# Designing an antibody Fv against a Dyadobacter DNA-binding protein

The target is a DNA-binding protein of the UPF0278 family from Dyadobacter, possibly a single domain of it.

Target sequence: MDQLDSFDRDIHSMTGFIENIENALALLSLDCNADPAVYAELVRNKMDYAGLLEDVKKKREAYIVSRQQNATGKATAATKKEYDRRNKAYLSTRSNYLKPGDN

Starting Fv, with heavy and light chains each numbered sequentially: VH: EVQLVESGGGLIQPGGSLRLSCSASEFFSLLDVFTWVRQAPGKGLEWVSIIKFYERTNYADSVKGRFSISRDDSRNTLYLQMNSLRAEDTAVYYCARLIPDPDSSYFGGALDIWGQGTMVTVSS VL: QSALTQPPSASGSPGQSVTISCTGTRSNVALGNYISWYQQHPGKAPKLIISEGSKRPSGVPARFSGSKSGNRASLTVSGLQTEDEADYYCSSSSILLSRPVFGTGTKVTVL

A model of the two together, with the target as the first chain:
Amino acid sequence: MDQLDSFDRDIHSMTGFIENIENALALLSLDCNADPAVYAELVRNKMDYAGLLEDVKKKREAYIVSRQQNATGKATAATKKEYDRRNKAYLSTRSNYLKPGDN
Amino acid sequence: EVQLVESGGGLIQPGGSLRLSCSASEFFSLLDVFTWVRQAPGKGLEWVSIIKFYERTNYADSVKGRFSISRDDSRNTLYLQMNSLRAEDTAVYYCARLIPDPDSSYFGGALDIWGQGTMVTVSS
Amino acid sequence: QSALTQPPSASGSPGQSVTISCTGTRSNVALGNYISWYQQHPGKAPKLIISEGSKRPSGVPARFSGSKSGNRASLTVSGLQTEDEADYYCSSSSILLSRPVFGTGTKVTVL
Repeated sequence: MDQLDSFDRDIHSMTGFIENIENALALLSLDCNADPAVYAELVRNKMDYAGLLEDVKKKREAYIVSRQQNATGKATAATKKEYDRRNKAYLSTRSNYLKPGDN
Repeated sequence: EVQLVESGGGLIQPGGSLRLSCSASEFFSLLDVFTWVRQAPGKGLEWVSIIKFYERTNYADSVKGRFSISRDDSRNTLYLQMNSLRAEDTAVYYCARLIPDPDSSYFGGALDIWGQGTMVTVSS
Repeated sequence: QSALTQPPSASGSPGQSVTISCTGTRSNVALGNYISWYQQHPGKAPKLIISEGSKRPSGVPARFSGSKSGNRASLTVSGLQTEDEADYYCSSSSILLSRPVFGTGTKVTVL
């Protein structure tokens, strides 16, 4: 199972829970006998799921960026020849060290 | 398939303390909800405690202030710390997983996985 | 804590049907609470047999059926067999998942 599929399943589940809470809040708003403590607890639960959803979305974006950097890293071997050519000119004029391909 | 195994039950005097453990065969998901349910000899099922993500907990009125539920996701283990034990706390204690259903028209979930239980006897 | 009300016992002969009621209180009915049913044989852990009022998990015989209307749920065991002799509990959980409630339990006897 792809890691993106796992993130997407979790995002789907949390989105569903948030929608269910929103529907419950709407129903309670129409009920003049509703307990205010139940309403407040639903709002807290909605905020908790929303926070977790944002955390998972951030992890998903970080995973996509990391995946792109790994693909770029494979292409870096192909560009190492160009890096080494430029580095010859650079190193001949500097007294300080440089670590080519150190990644 | 997830399996739950309780441990830590035994005989204790009133006023004593016990810590129950519930080990899971698989990693806890952040969305997993866990409960403790007890059953006194010859009696019905009684919900004791629940724990959700962000360490959100709740307790039956009969145990509030005396019992504390916690989870250690790195060890796949759920705990129930029981303090100031009383004779009426004598029961088999089950841990169970509650599966929330985000696609249902109704909110909540079912206790789909139960452990085999661990016996706690509080007697002088 | 509030409980769902069930008859204390029910009985039937092999092949007959038994229906168990589960009636909620106001505190555990609002917001379309999730209803589930559990079977417990002596000395064993409870087992989920009906979820969401009427759904059967894999491996649960078709003779078990559930329904829900308003603040009342029902479990029917049709074609009663000797192994169906057990205690049966309904349960309600809410969107808050903070106070699930169990029914008082029904002992089913197969005559």

All structures and binding outcomes here are predicted by computation, not measured.

## Round 1. What does heavy S105R + Y106F do?

The modelled interface deteriorates. Neither CDR-H3 residue touches the target consistently in the starting design, and the variant cannot be placed with confidence, so contacts offer no explanation. The starting design remains the parent, the design on which new mutations are made.

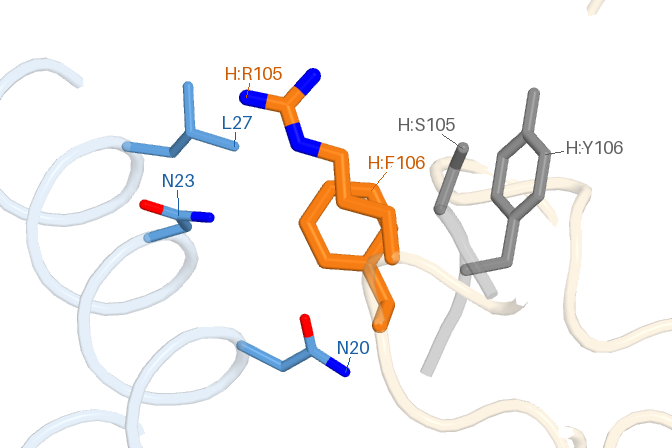
Heavy S105R + Y106F, overlaid on the parent's pose near target N20, N23 and L27, with old side chains gray, new ones orange and target residues blue. The close-ups each come from a single predicted structure, whose polar contacts are dashed; the description keeps to bonds found in a majority of the models.

## Round 2. How does heavy I99Y + P100L fare?

The pair is predicted to strengthen binding and is carried forward. In CDR-H3, heavy L100 rests against target F17 as the proline did, while position 99 makes no lasting contact either way. The pose shifts, heavy P102 loses its backbone hydrogen bond to target N20, and heavy R56 moves away from the like-charged target R44. Less repulsion or a freer loop may help, but neither mutation is isolated.

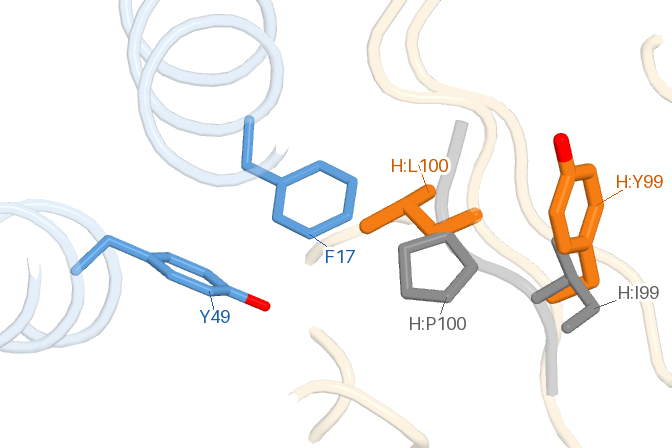
Heavy I99Y + P100L with target F17 and Y49.

## Round 3. What comes of light I95L + L96D?

Computed binding stays about level, and the parent is kept. In CDR-L3, light 95 goes from grazing target L42 and N45 to packing against N20 and I21, with a backbone hydrogen bond to N45. Light 96 gives up its own bond to N45 and lies against target E41 and L42. Other new contacts, including a salt bridge from light R26 to target D31, bring no net benefit.

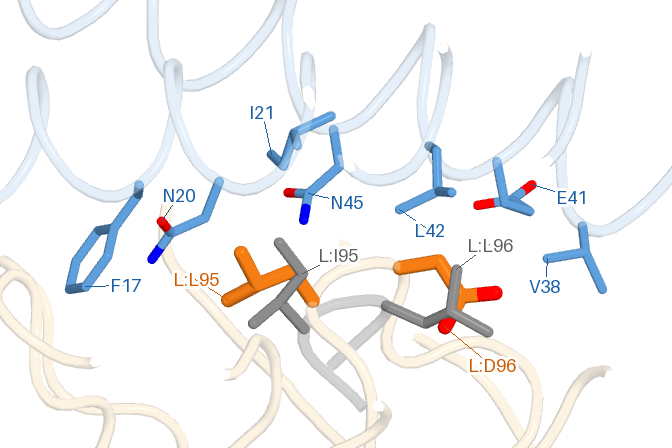
Light I95L + L96D with target N20, I21, E41, L42 and N45.

## Round 4. What is the effect of heavy Y54F + P102G?

The result is a large predicted loss, and the pair is dropped. In the parent, heavy Y54 of CDR-H2 packs against target D48 and L52 and hydrogen-bonds to D55 and the L52 backbone, while heavy P102 sits on target S13 and F17. The variant has no reliable pose. Phenylalanine lacks the hydroxyl, and glycine removes proline's ring and stiffness; either change could contribute.

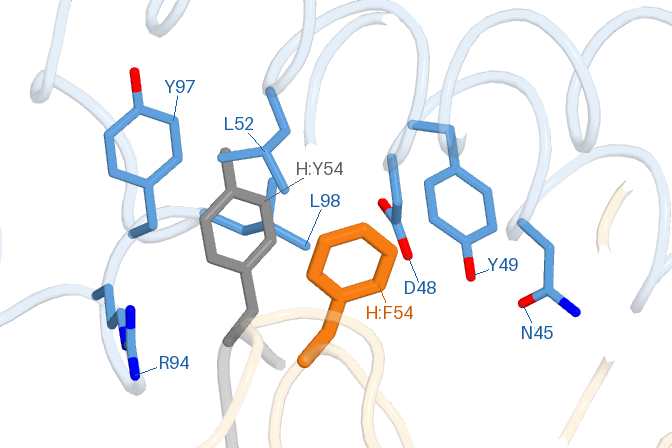
Heavy Y54F with target D48, Y49 and L52.

## Round 5. Where does heavy Y54W + L100F lead?

Predicted binding hardly moves, so the parent stands. In a shifted pose, heavy W54 lies against target G51 and L52 without the tyrosine's hydrogen bonds, which suggests those bonds are dispensable. Heavy F100 meets target F17 as leucine did. Heavy R56 and light I95 add packing on target D48 and Y49, respectively, perhaps offsetting the losses.

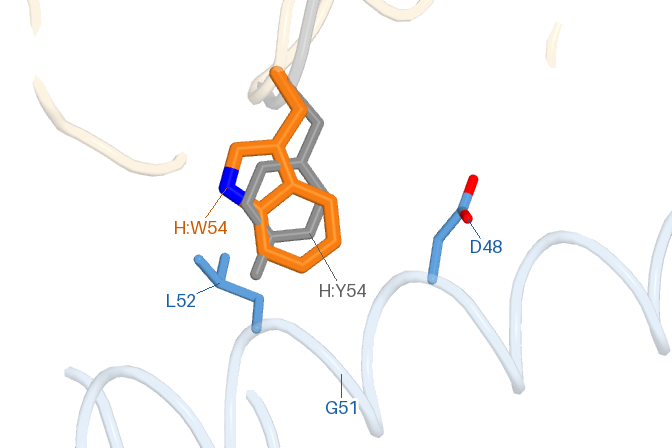
Heavy Y54W with target D48, G51 and L52.

## Round 6. How about heavy L100Y + light L96M?

This variant is a poorer predicted binder and is set aside. Heavy Y100 still touches target F17, and light M96 keeps the backbone bond to target N45 while reaching N20 and I21. Light S98 gains a backbone bond to target E41. However, the pose moves, pulling heavy L30 off target L52 and heavy F107 off target A24. That lost hydrophobic packing may outweigh the additions.

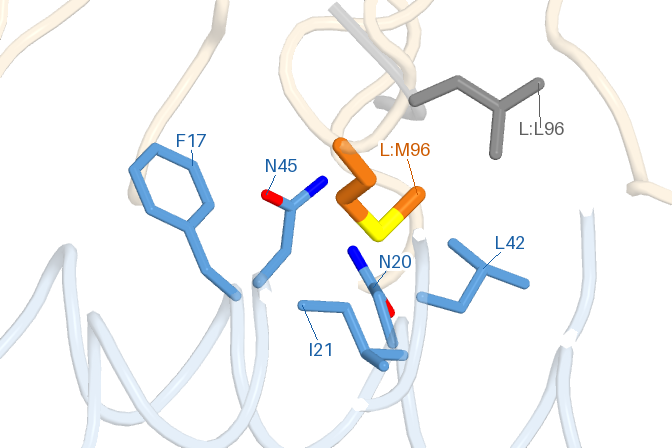
Light L96M with target N20, I21 and N45.

## Round 7. What happens with heavy L30Y + Y106K?

Computed binding goes up, and this variant becomes the parent. In CDR-H1, heavy L30 reaches only target L52. As the pose adjusts, the tyrosine keeps that contact, adds target D10 and Y97, and hydrogen-bonds to D10. Heavy 106 only brushes target N20 before and after. A broad ring with a polar tip suits such a mixed patch, making Y30 the likelier contributor, though it is not tested alone.

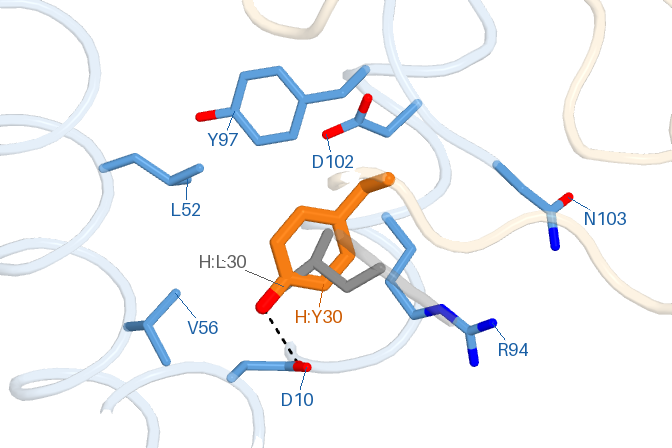
Heavy L30Y with target D10, L52, V56 and Y97.

## Round 8. What follows from heavy D103T + light S98G?

The modelled interface deteriorates sharply, and the parent is retained. Heavy D103 hydrogen-bonds to target H12 and light S98 packs against target E41; in the altered pose, neither replacement holds a contact. Losing a contact on both chains at once, or loosening CDR-L3 with glycine, could account for the drop.

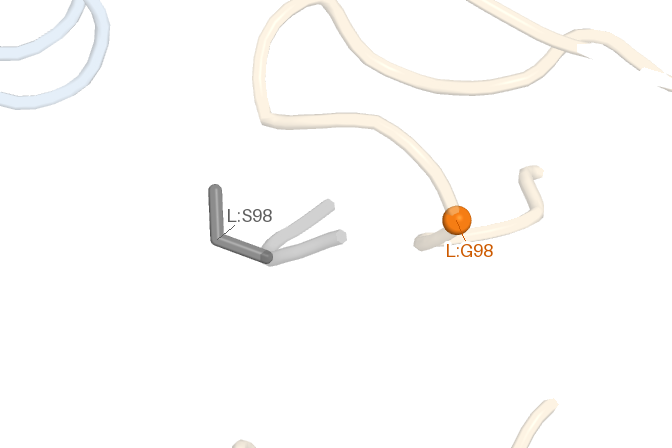
Light S98G, with no target residue near enough to be drawn.

## Round 9. What does heavy S105R + light I95L + L96D do?

Together they give a predicted gain, and all three are kept. Heavy 105, previously without a steady contact, forms backbone hydrogen bonds to target N20 and N23. Both light residues give up backbone bonds to target N45, with L95 settling on target L28 and D96 on V38, E41 and L42. In the new pose, heavy K52 forms a salt bridge with target E41, while heavy Y54 loses its bond to the target L52 backbone.

These mutations bring no benefit in rounds 1 and 3, so their value seems to depend on the surrounding sequence and pose.

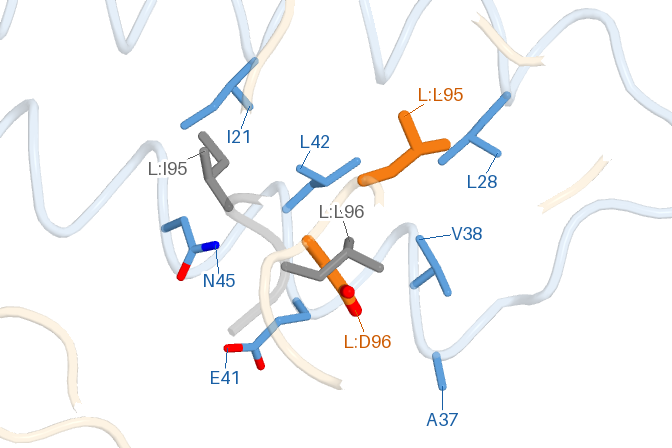
Light I95L + L96D with target L28, V38, E41 and L42.

## Round 10. How does heavy Y54W + R56Q + light D96L fare?

The set is predicted to weaken binding and is discarded. Heavy 54 moves from target D48 to L52, and heavy Q56 offers D48 a hydrogen bond in place of arginine's salt bridge. Light L96 leaves target V38, E41 and L42 for I21 and a backbone bond to N45. The shift also breaks the bridge from heavy K52 to target E41 and parts heavy P102 from target G16 and N20. Losing two charge pairs plausibly costs more than removing the repulsion from target R44 saves.

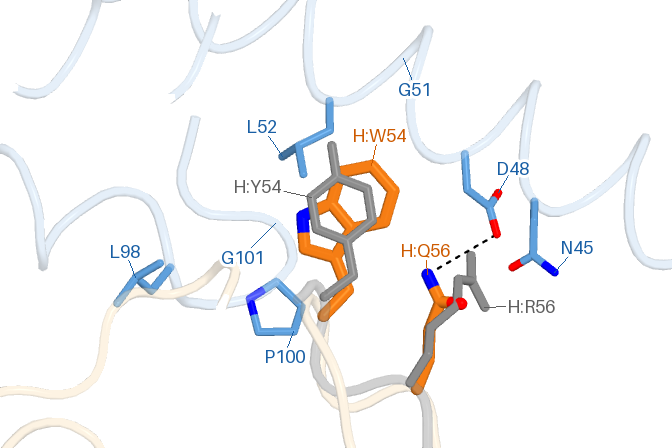
Heavy Y54W + R56Q with target N45, D48 and L52.

## Round 11. What comes of heavy F53V + Y54R?

The modelled interface improves, giving a new parent. Heavy V53 keeps phenylalanine's contacts with target Y49 and L52 but releases D48. Heavy R54 lies along both D48 and L52, where the tyrosine touches only D48. Heavy Y30 also gains target M14 and V56, and heavy L31 gains target Y49. The smaller valine may let CDR-H1 settle closer, and arginine's long, positive side chain suits a leucine beside an acid, but their shares cannot be separated.

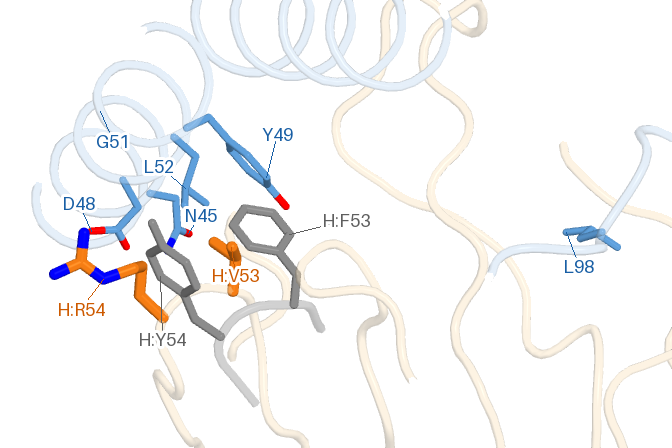
Heavy F53V + Y54R with target D48, Y49 and L52.

## Round 12. What is the effect of heavy R54K + F107W?

There is no clear predicted change, and the parent stays. Heavy K54 covers target D48 and L52 as arginine does. Heavy W107 keeps target N20, I21, L42 and Y49, exchanging N45 for F17. The larger ring appears to fit, but the pose shifts, heavy Y30 leaves target M14 and V56, and heavy P102 loses its bond to target N20.

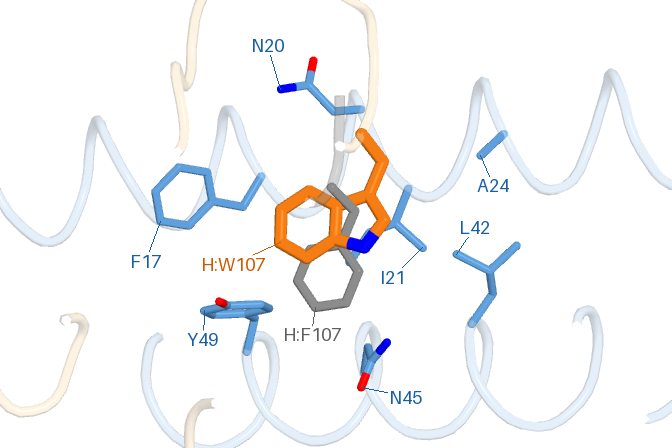
Heavy F107W with target F17, I21, L42 and Y49.

## Round 13. Where does heavy F27A + light L95W lead?

Computed binding is much the same, so neither mutation is adopted. Heavy 27 has no stable target contact in either form. Light W95 extends leucine's patch on target A24 and L28 to L27 and V38. Meanwhile, light R26 and R99 lose their salt bridges to target D31 and D35, which may cancel the extra packing.

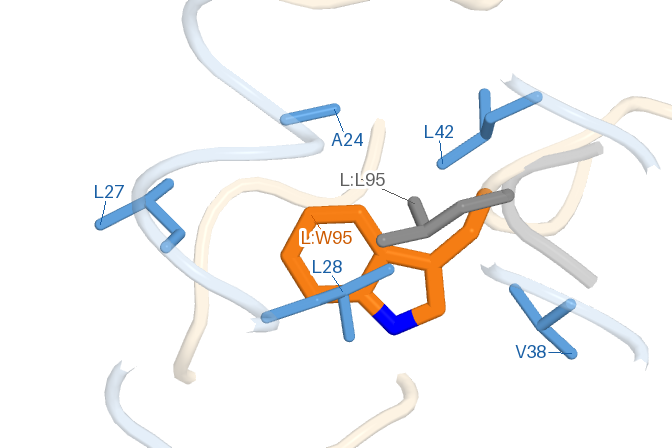
Light L95W with target A24, L27, L28 and V38.

## Round 14. How about heavy Y99F + D103P?

The variant is an equally good predicted binder, near enough, and the parent is kept. Heavy 99 still makes no steady contact. Heavy P103 drops the hydrogen bond to target H12, and the shifted loop loses backbone bonds from heavy D101 and R105 to target N20, while light D96 gains one to target N45. The H12 bond therefore looks replaceable, and its loss alone may not explain round 8.

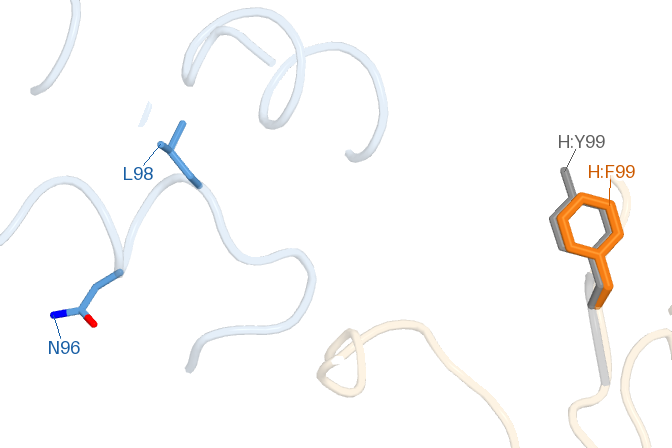
Heavy Y99F with target N96 and L98.

## Round 15. What happens with heavy F27L + light K55N?

The modelled interface is neither better nor worse to any clear degree, and the parent remains. Neither the CDR-H1 nor the CDR-L2 position engages the target consistently, before or after. A salt bridge appears between heavy R54 and target D55 without changing the outcome.

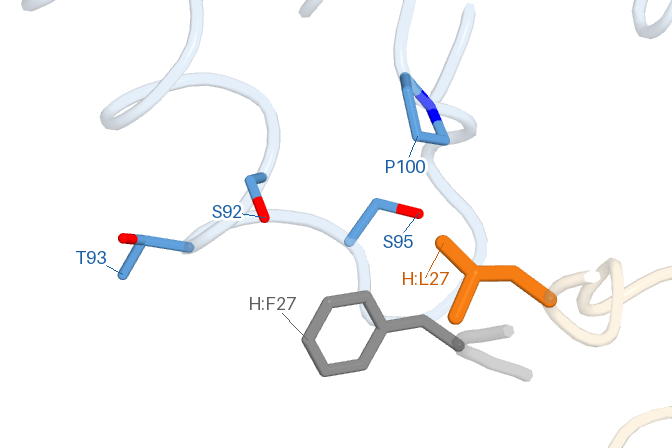
Heavy F27L with target S92, T93 and S95.

## Round 16. What does heavy E26R + L100I do?

Predicted binding holds about steady, leaving the parent in place. The charge reversal at heavy 26 creates no lasting contact, and heavy I100 packs against target F17 like leucine. The pose shifts and heavy P102 loses its backbone bond to target N20, at no evident cost.

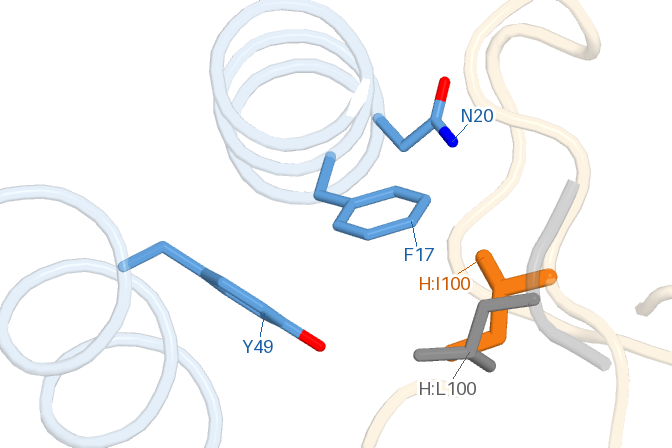
Heavy L100I with target F17, N20 and Y49.

## The best design and what the target favors

The best design comes from round 11 and is a far better predicted binder than the start, with a confidently modelled interface. It carries heavy L30Y + F53V + Y54R + I99Y + P100L + S105R + Y106K and light I95L + L96D.

Final sequence: VH: EVQLVESGGGLIQPGGSLRLSCSASEFFSYLDVFTWVRQAPGKGLEWVSIIKVRERTNYADSVKGRFSISRDDSRNTLYLQMNSLRAEDTAVYYCARLYLDPDSRKFGGALDIWGQGTMVTVSS VL: QSALTQPPSASGSPGQSVTISCTGTRSNVALGNYISWYQQHPGKAPKLIISEGSKRPSGVPARFSGSKSGNRASLTVSGLQTEDEADYYCSSSSLDLSRPVFGTGTKVTVL

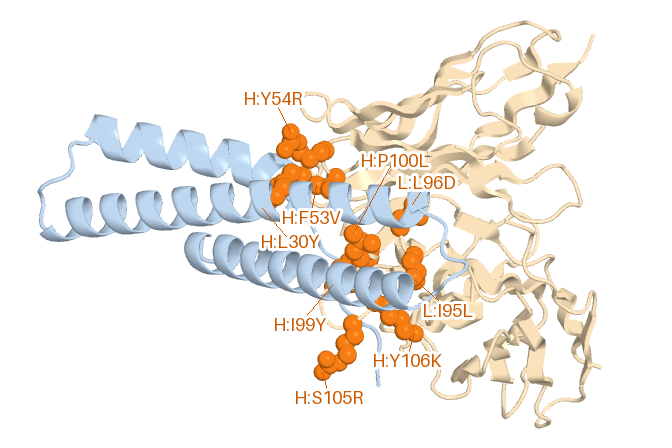
The final complex, with the target pale blue, the binder pale orange and side chains that differ from the start as orange spheres.

The predictions favor hydrophobic cover across the target's helices. Tyrosine at heavy 30 spans target M14, L52 and V56 and bonds to D10, while heavy L31 and a compact V53 meet target Y49. Heavy 100 suits a nonpolar side chain against target F17, with leucine, isoleucine and phenylalanine all tolerated. An aromatic ring at heavy 107 covers target I21, L42 and Y49, and a hydrophobic residue at light 95 covers target A24 and L28.

They also favor positive side chains beside the target's acids: heavy K52 at E41, arginine or lysine at heavy 54 and R56 at D48, and light R26 and R99 at D31 and D35. The CDR-H3 backbone supplies hydrogen bonds to target N20 and N23. Light D96 belongs to the favored pose, although its charge is no obvious match for the neighboring target E41.

The modelled outcomes argue against glycine at heavy 102 or light 98, and against combinations that break the E41 and D48 salt bridges, though each warning rests on mutations made together. Bulkier rings at heavy 107 or light 95, and changes at noncontacting heavy 26 and 27, bring no predicted gain in the combinations tried.